# Nanobody changes against a glycosyltransferase 2-like protein

The starting design was a 121-residue nanobody (VHH) modelled against a glycosyltransferase 2-like domain-containing protein, with all three CDR loops touching the target. Every structure and binding effect described here was computed, and none was measured.

Target sequence: MIYILLPAYNEEESLDYLLPKIDKAFKEDMKQEYHIIACDDGSKDKTGEKLRFYSNSLPLTIITHKINRGLGETSRDLFEKVAELSNDEDIVIRMDCDDTHEPEFIPGLLEKIEEGYDVVIASRFVEGGGQEGLDSYRATISRFANLFMKFFFPIDGLKEYSSGFRAYRASTIKHAINTFGNQFIQLKGLGFTATLEKIVKLKIIGAKFGESPFILRYQQKRSESKMVSSITTFGYGTLALLYHWPWGGWRRSYKNIKKLHDE

Starting nanobody: QVQLQESGGGLVQPGGSLRLSCAASGFTLRTYGMSWVRQAPGKGLEVVSDISGFRGKTYYADSVRGRFTISRDNAKNTLYLQMNSLKPEDTAVYYCAKGWSLKGPGNDSYRGPGTQVTVSS

Co-folded model of the target and the binder:
Amino acid sequence: MIYILLPAYNEEESLDYLLPKIDKAFKEDMKQEYHIIACDDGSKDKTGEKLRFYSNSLPLTIITHKINRGLGETSRDLFEKVAELSNDEDIVIRMDCDDTHEPEFIPGLLEKIEEGYDVVIASRFVEGGGQEGLDSYRATISRFANLFMKFFFPIDGLKEYSSGFRAYRASTIKHAINTFGNQFIQLKGLGFTATLEKIVKLKIIGAKFGESPFILRYQQKRSESKMVSSITTFGYGTLALLYHWPWGGWRRSYKNIKKLHDE
Amino acid sequence: QVQLQESGGGLVQPGGSLRLSCAASGFTLRTYGMSWVRQAPGKGLEVVSDISGFRGKTYYADSVRGRFTISRDNAKNTLYLQMNSLKPEDTAVYYCAKGWSLKGPGNDSYRGPGTQVTVSS
């Protein structure tokens, strides 16, 4: 089985474009079974209503929050749910719900998983990757975020740290949840920091990271950006401190855990 | 550019065997669903066999199940159809196709020029 994780908050218009494209990519292009797990994070528009509508015709499970809890809580619930439903051989793909992540790039992610990678990140910064329609301010922030993560959390061959478009081996997710429990995503209230925290926690368990090219089509975005730069910047600093702190930081405190590829 | 080129057709006696090949270029074969489609004289197009892009789940039409085997070699980017116990009814032009469903071609479908298979005594 291939699972698609969709965090949704005020994405009523985007769903009408994204969900049909996902279905076409799996049913027509890949001829592959799939299942969507979407989390409606307390949307104020018709997001919840549209998710229920599509659940009548698409393989779709819905998690509903009564209020907006943020990306961290949404991500936690999505990853815990897929760990419950999936088998070890299954694959999990996380995509933004805002129609900026094209399903046409999914085959490349799956190929890298089959090559033996545990986590594959859709990357703007490898050959064949890129971005379209991103203003210079957001492009600059993106470069600084990746430079910061590269400096504090170097991973061989990884150039893209901030993309939420990723594939995971389900066994890798299950191992991470078994190892960290509630602490797999600790920084739930710090904006997009949970996206980076997952990379750090997966690095700690010894996951093998790969990249596959994609083109971020930001001009297709039909909703407002939900990133708060100051909260995310604070979260990045907090993440680096928690990992590197010499008196009980994660690098030291998780040193003796069972690694993903250990017996 | 997507390109598909079939080969391996020919004349064979009933009960004989042939192996069709389809060389693909312009895309990575292993990640896409592929089909063998045939057209018998005076007939429409029939999907003979499918293989899924991920982990290679296969499908066969009832008329060929147990006799034909679809496979692929990802290193050579080549799709195969092994045809055993051939019958005169299997006489057709065989096409390798991308983006083809049991209901016909999709919006971004491709097929090669085809290879003739003739089963005759």

Numbering is sequential along each chain and follows no antibody scheme. In CDR1, T28, R30, T31 and Y32 lay against the target helix carrying P107 and E111. Binder G33, G53 and W100 made backbone hydrogen bonds to target D29, M30 and K31, respectively, and binder D50 formed a salt bridge with that lysine. In CDR2, F54 sat among target I2, Q32, I91, L110 and E114, while R55 and K57 paired with target E114 and E33.

Each trial modified the best design so far, called the incumbent, and was compared with it. All changes were to the binder.

## Trial 1: T31→F/S52→G

T31 rested on target P107 and E111, and S52 on target K31. The pair of changes was expected to enhance affinity greatly, and the variant became the incumbent.

F31 kept the threonine's partners and also reached target L110, while G52 only grazed target M30 and K31. Binder R30 gained a salt bridge to target E114, and binder R55 a backbone hydrogen bond to target Q32. The ring may have covered more nonpolar surface while glycine eased the approach of CDR2, but neither change was tested alone.

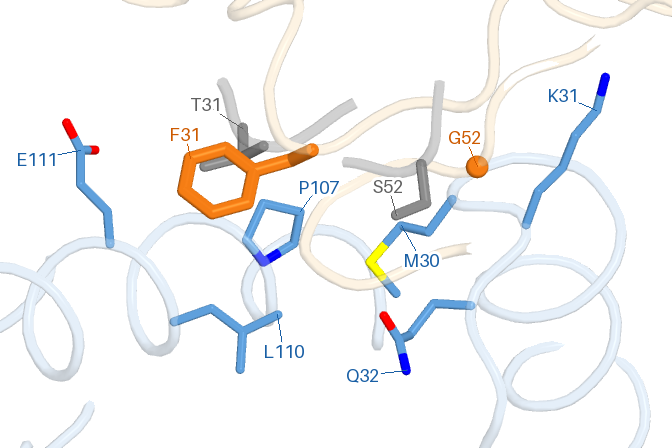
T31→F/S52→G near target M30, K31, P107, L110 and E111, with old side chains gray, new ones orange and target residues blue. In every panel, a dashed line is a polar contact in that particular model; only those that persist from model to model count as bonds in the text.

## Trial 2: Y32→E/R55→S

Y32 lay against target D29. R55 hydrogen-bonded to target Q32 and E89 and paired with E114. A large reduction in affinity was expected, so the incumbent stayed.

The variant could not be placed reliably on the target. Adding an acid beside an aspartate while removing a glutamate's positive partner probably suited this acidic surface poorly.

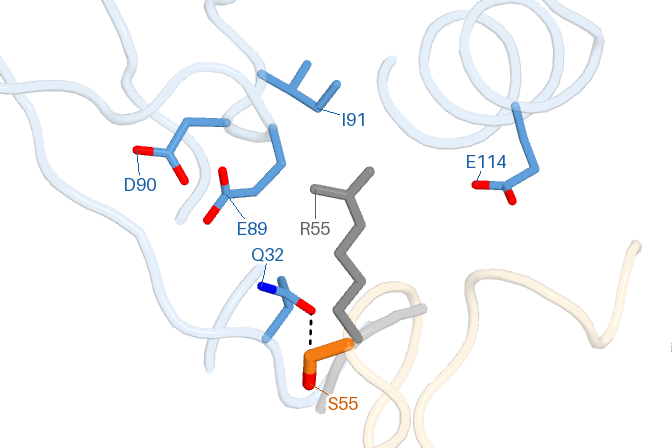
R55→S with target Q32, E89, D90, I91 and E114.

## Trial 3: F31→T/G53→A/N107→G

F31 touched target P107, L110 and E111, G53 shared a backbone hydrogen bond with target M30, and binder N107 had no lasting contact. These changes were expected to reduce affinity and were dropped.

T31 touched only target E111. A53 kept the backbone bond and added packing on target M30, while binder F54 lost target I2 and I91 and gained E111. Poorer nonpolar packing at binder positions 31 and 54 was a plausible cause.

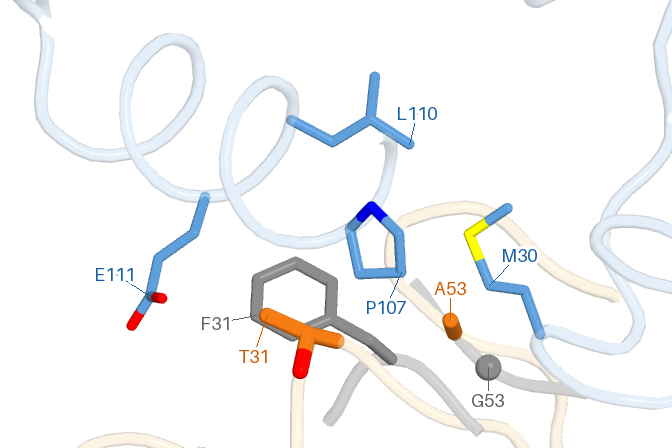
F31→T/G53→A with target M30, P107, L110 and E111.

## Trial 4: G106→N

G106, in CDR3, had no regular partner on the target. Asparagine here was expected to enhance affinity and was carried forward.

N106 merely brushed target E28, too little for the contacts to explain the gain. Replacing glycine may have made the loop less flexible.

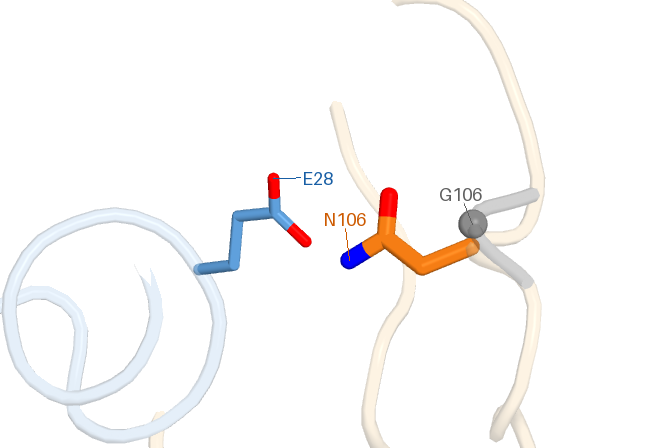
G106→N with target E28.

## Trial 5: L29→F/G53→I/W100→F

L29 made no consistent contact, while G53 and W100 bonded through their backbones to target M30 and K31. With affinity expected to be enhanced, all three changes entered the incumbent.

Both backbone bonds survived, and I53 now packed against target M30 and P107. F29 still had no steady partner. Binder F54 gained a backbone hydrogen bond to target Q32, binder F31 traded target L110 for G108, and binder S35 lost its bond to target K31. Isoleucine may have filled nonpolar space left empty by glycine, though its share of the gain was not isolated.

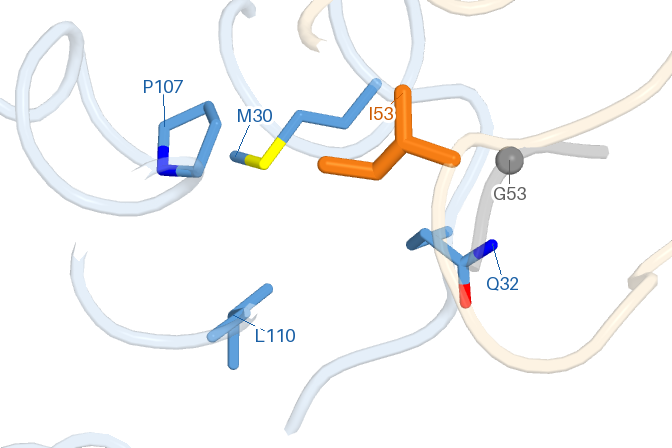
G53→I with target M30, Q32, P107 and L110.

## Trial 6: G33→R

G33, in CDR1, was hydrogen-bonded backbone to backbone with target D29. Arginine was expected to reduce affinity sharply and was not kept.

No dependable binding geometry emerged. Although target E28 and D29 offered opposite charge, the close approach of the two backbones probably left no room for a long side chain.

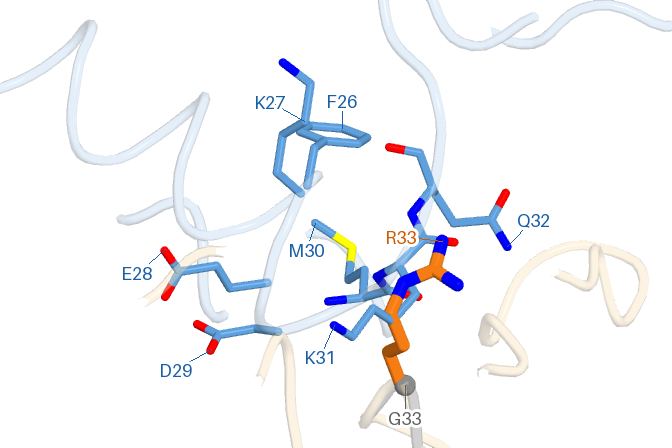
G33→R laid onto the incumbent's pose, with target residues F26 through Q32.

## Trial 7: I53→M/G99→N

I53 packed against target M30 and P107, and G99 just skimmed target E28. The expected effect was a large reduction in affinity, leaving the incumbent in place.

M53 kept those contacts and extended to target Q32 and L110, and N99 hydrogen-bonded to target D29. However, binder F54, R55 and K57 lost packing on target I2, E114 and Q32, respectively. The new contacts may have come at the price of unseating the rest of CDR2.

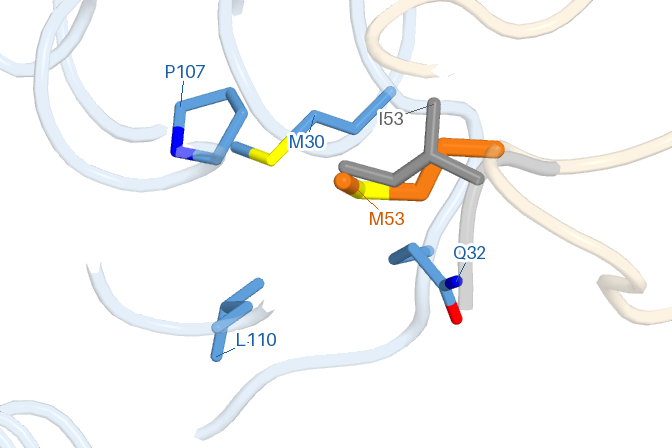
I53→M with target M30, Q32, P107 and L110.

## Trial 8: G33→Y/K57→H

G33 held its backbone bond to target D29, while K57 lay on target Q32 and formed a salt bridge with target E33. This variant was expected to reduce affinity greatly and was discarded.

Its position on the target was uncertain. Tyrosine probably crowded the backbone pairing, and histidine, shorter and mostly neutral, would be a poor substitute in the salt bridge.

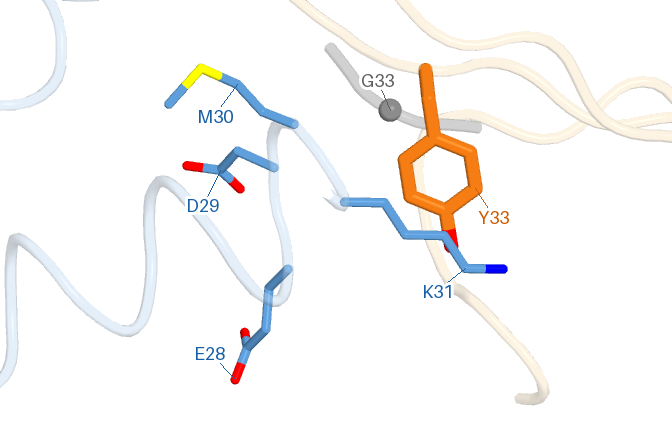
G33→Y with target E28, D29, M30 and K31.

## Trial 9: I53→L/S101→F

I53 sat against target M30 and P107, and S101 against target E28. Affinity was expected to be much reduced, and the incumbent stood.

The modelled complex was too uncertain to read contacts from. Leucine's different branching may have fitted poorly, or a bulky ring may have been unwelcome beside the glutamate.

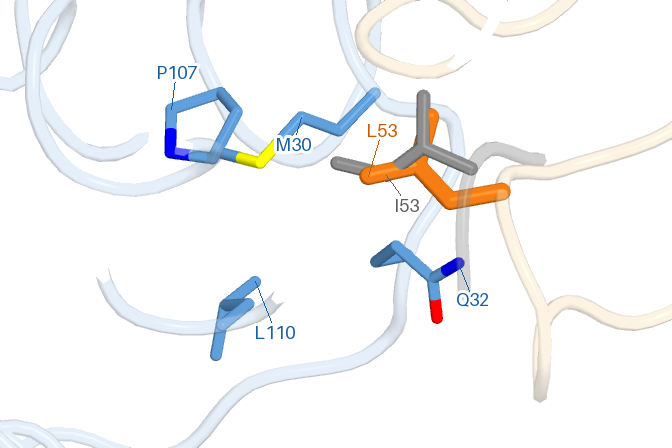
I53→L with target M30, Q32, P107 and L110.

## Trial 10: F31→V/R55→N/G99→Y

F31 covered target P107 and G108, R55 engaged target E114 and the E89 backbone, and G99 lightly touched target E28. Together the changes were expected to reduce affinity steeply, and none was retained.

No trustworthy pose was found. Loss of the R55 salt bridge was a suspect, as in trial 2, but the smaller valine or the added bulk of tyrosine could also have contributed.

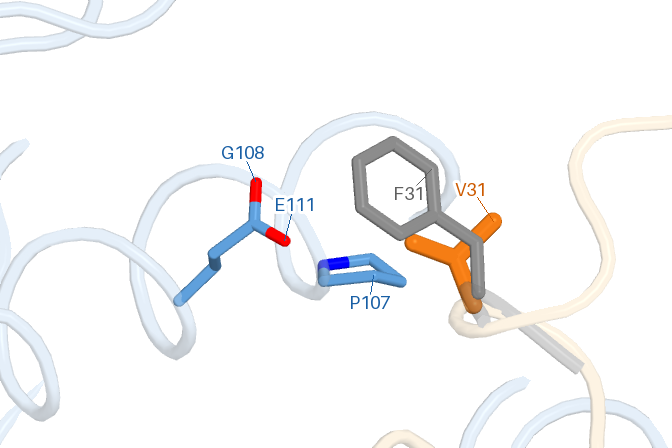
F31→V laid onto the incumbent's pose, with target P107, G108 and E111.

## Trial 11: G33→K

G33 met target D29 through their backbone hydrogen bond. Lysine was expected to reduce affinity by a wide margin, so glycine remained.

As with arginine and tyrosine at this position, the binder had no convincing placement. Lack of space was the simplest reading of all three results.

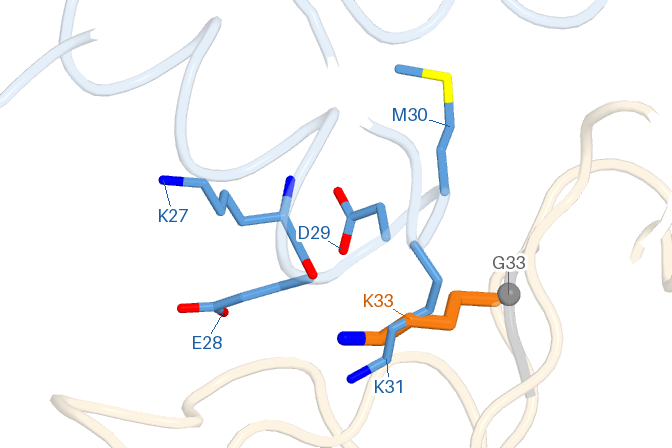
G33→K laid onto the incumbent's pose, with target residues K27 through K31.

## Trial 12: F31→R

F31 lay over target P107 and G108. Arginine was expected to leave affinity about the same, and the incumbent kept phenylalanine.

R31 packed against target P107 and E111 and formed a salt bridge with the latter. The charge pair apparently made up for the lost ring, suggesting that this spot accepted either chemistry.

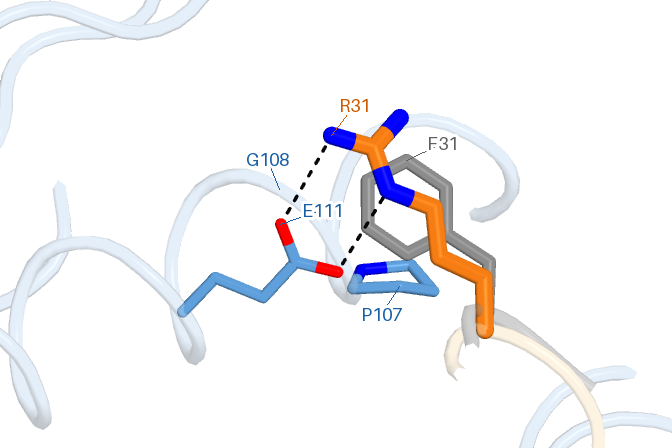
F31→R with target P107, G108 and E111.

## Trial 13: G104→N

G104, in CDR3, made no persistent contact with the target. The change was expected to enhance affinity and joined the incumbent.

N104 itself only grazed target E28, but binder N107 gained a hydrogen bond to that glutamate. The benefit may have been indirect, through a loop shape that presented N107 better.

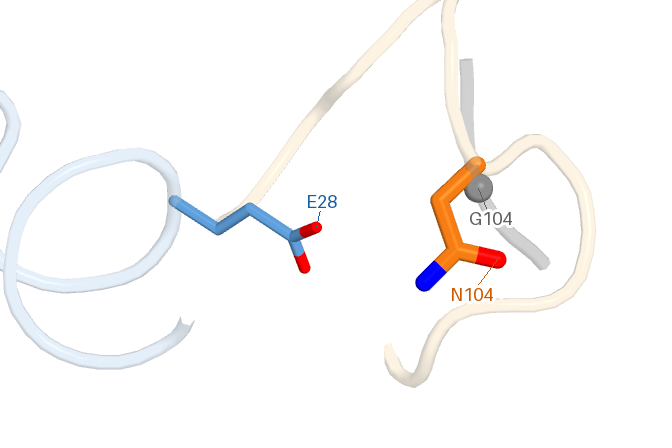
G104→N with target E28.

## Trial 14: R30→K/G52→R

R30 formed a salt bridge with target E111, and G52 had faint contact with target M30, K31 and Q32. Greatly reduced affinity was expected, and the pair was set aside.

K30 preserved the salt bridge, and R52 pressed against target K31 and Q32. Binder F54 lost target I2, and binder K57 lost its packing on target Q32 and E33. Bulk at position 52 seemed the likelier cause, though the two changes were not separated.

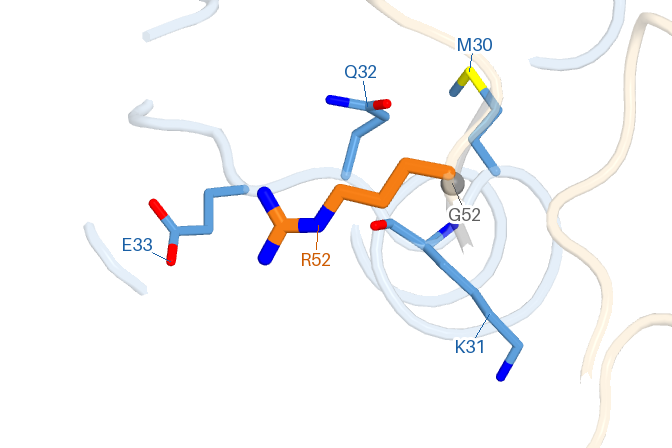
G52→R with target M30, K31, Q32 and E33.

## The final design and what the target wants

The best design came from trial 13 and carried L29→F/T31→F/S52→G/G53→I/W100→F/G104→N/G106→N. Its interface was confidently predicted, and these changes were expected to enhance affinity greatly over the start.

Final nanobody: QVQLQESGGGLVQPGGSLRLSCAASGFTFRFYGMSWVRQAPGKGLEVVSDIGIFRGKTYYADSVRGRFTISRDNAKNTLYLQMNSLKPEDTAVYYCAKGFSLKNPNNDSYRGPGTQVTVSS

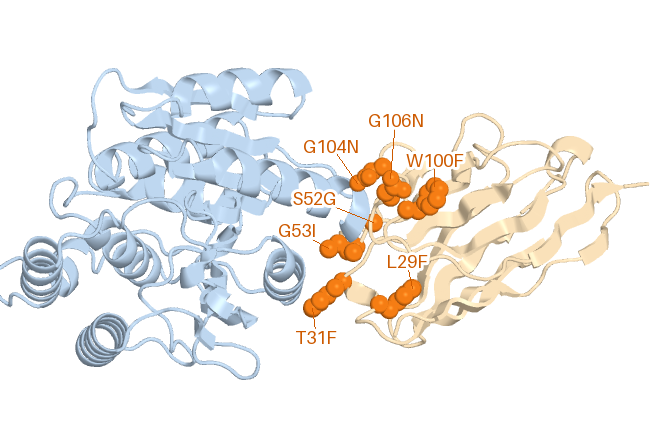
The whole final complex, with the target pale blue, the binder pale orange and side chains that differ from the start as orange spheres.

The predictions favored close backbone pairing with the target stretch from D29 to Q32, through binder positions 33, 53, 54 and 100, with glycine at 33 and 52. They also favored nonpolar packing beside it: binder F54 against target I2, I91 and L110, binder I53 against target M30 and P107, and phenylalanine or arginine at binder position 31 over that proline.

Around this core, the favored design paired binder R30, R55 and K57 with target E111, E114 and E33, and binder D50 with target K31. Binder D50 and F54 were never varied, so their importance rested on contacts alone. In CDR3, asparagines at 104 and 106, near target E28, each improved predicted affinity.

The clearest thing to avoid was a large side chain at binder position 33, even one of complementary charge. Less certainly, because the changes came in combinations, the predictions disfavored removing binder R55 or K57, an acid at 32, smaller residues at 31, leucine or methionine at 53, and added bulk at 52, 99 or 101.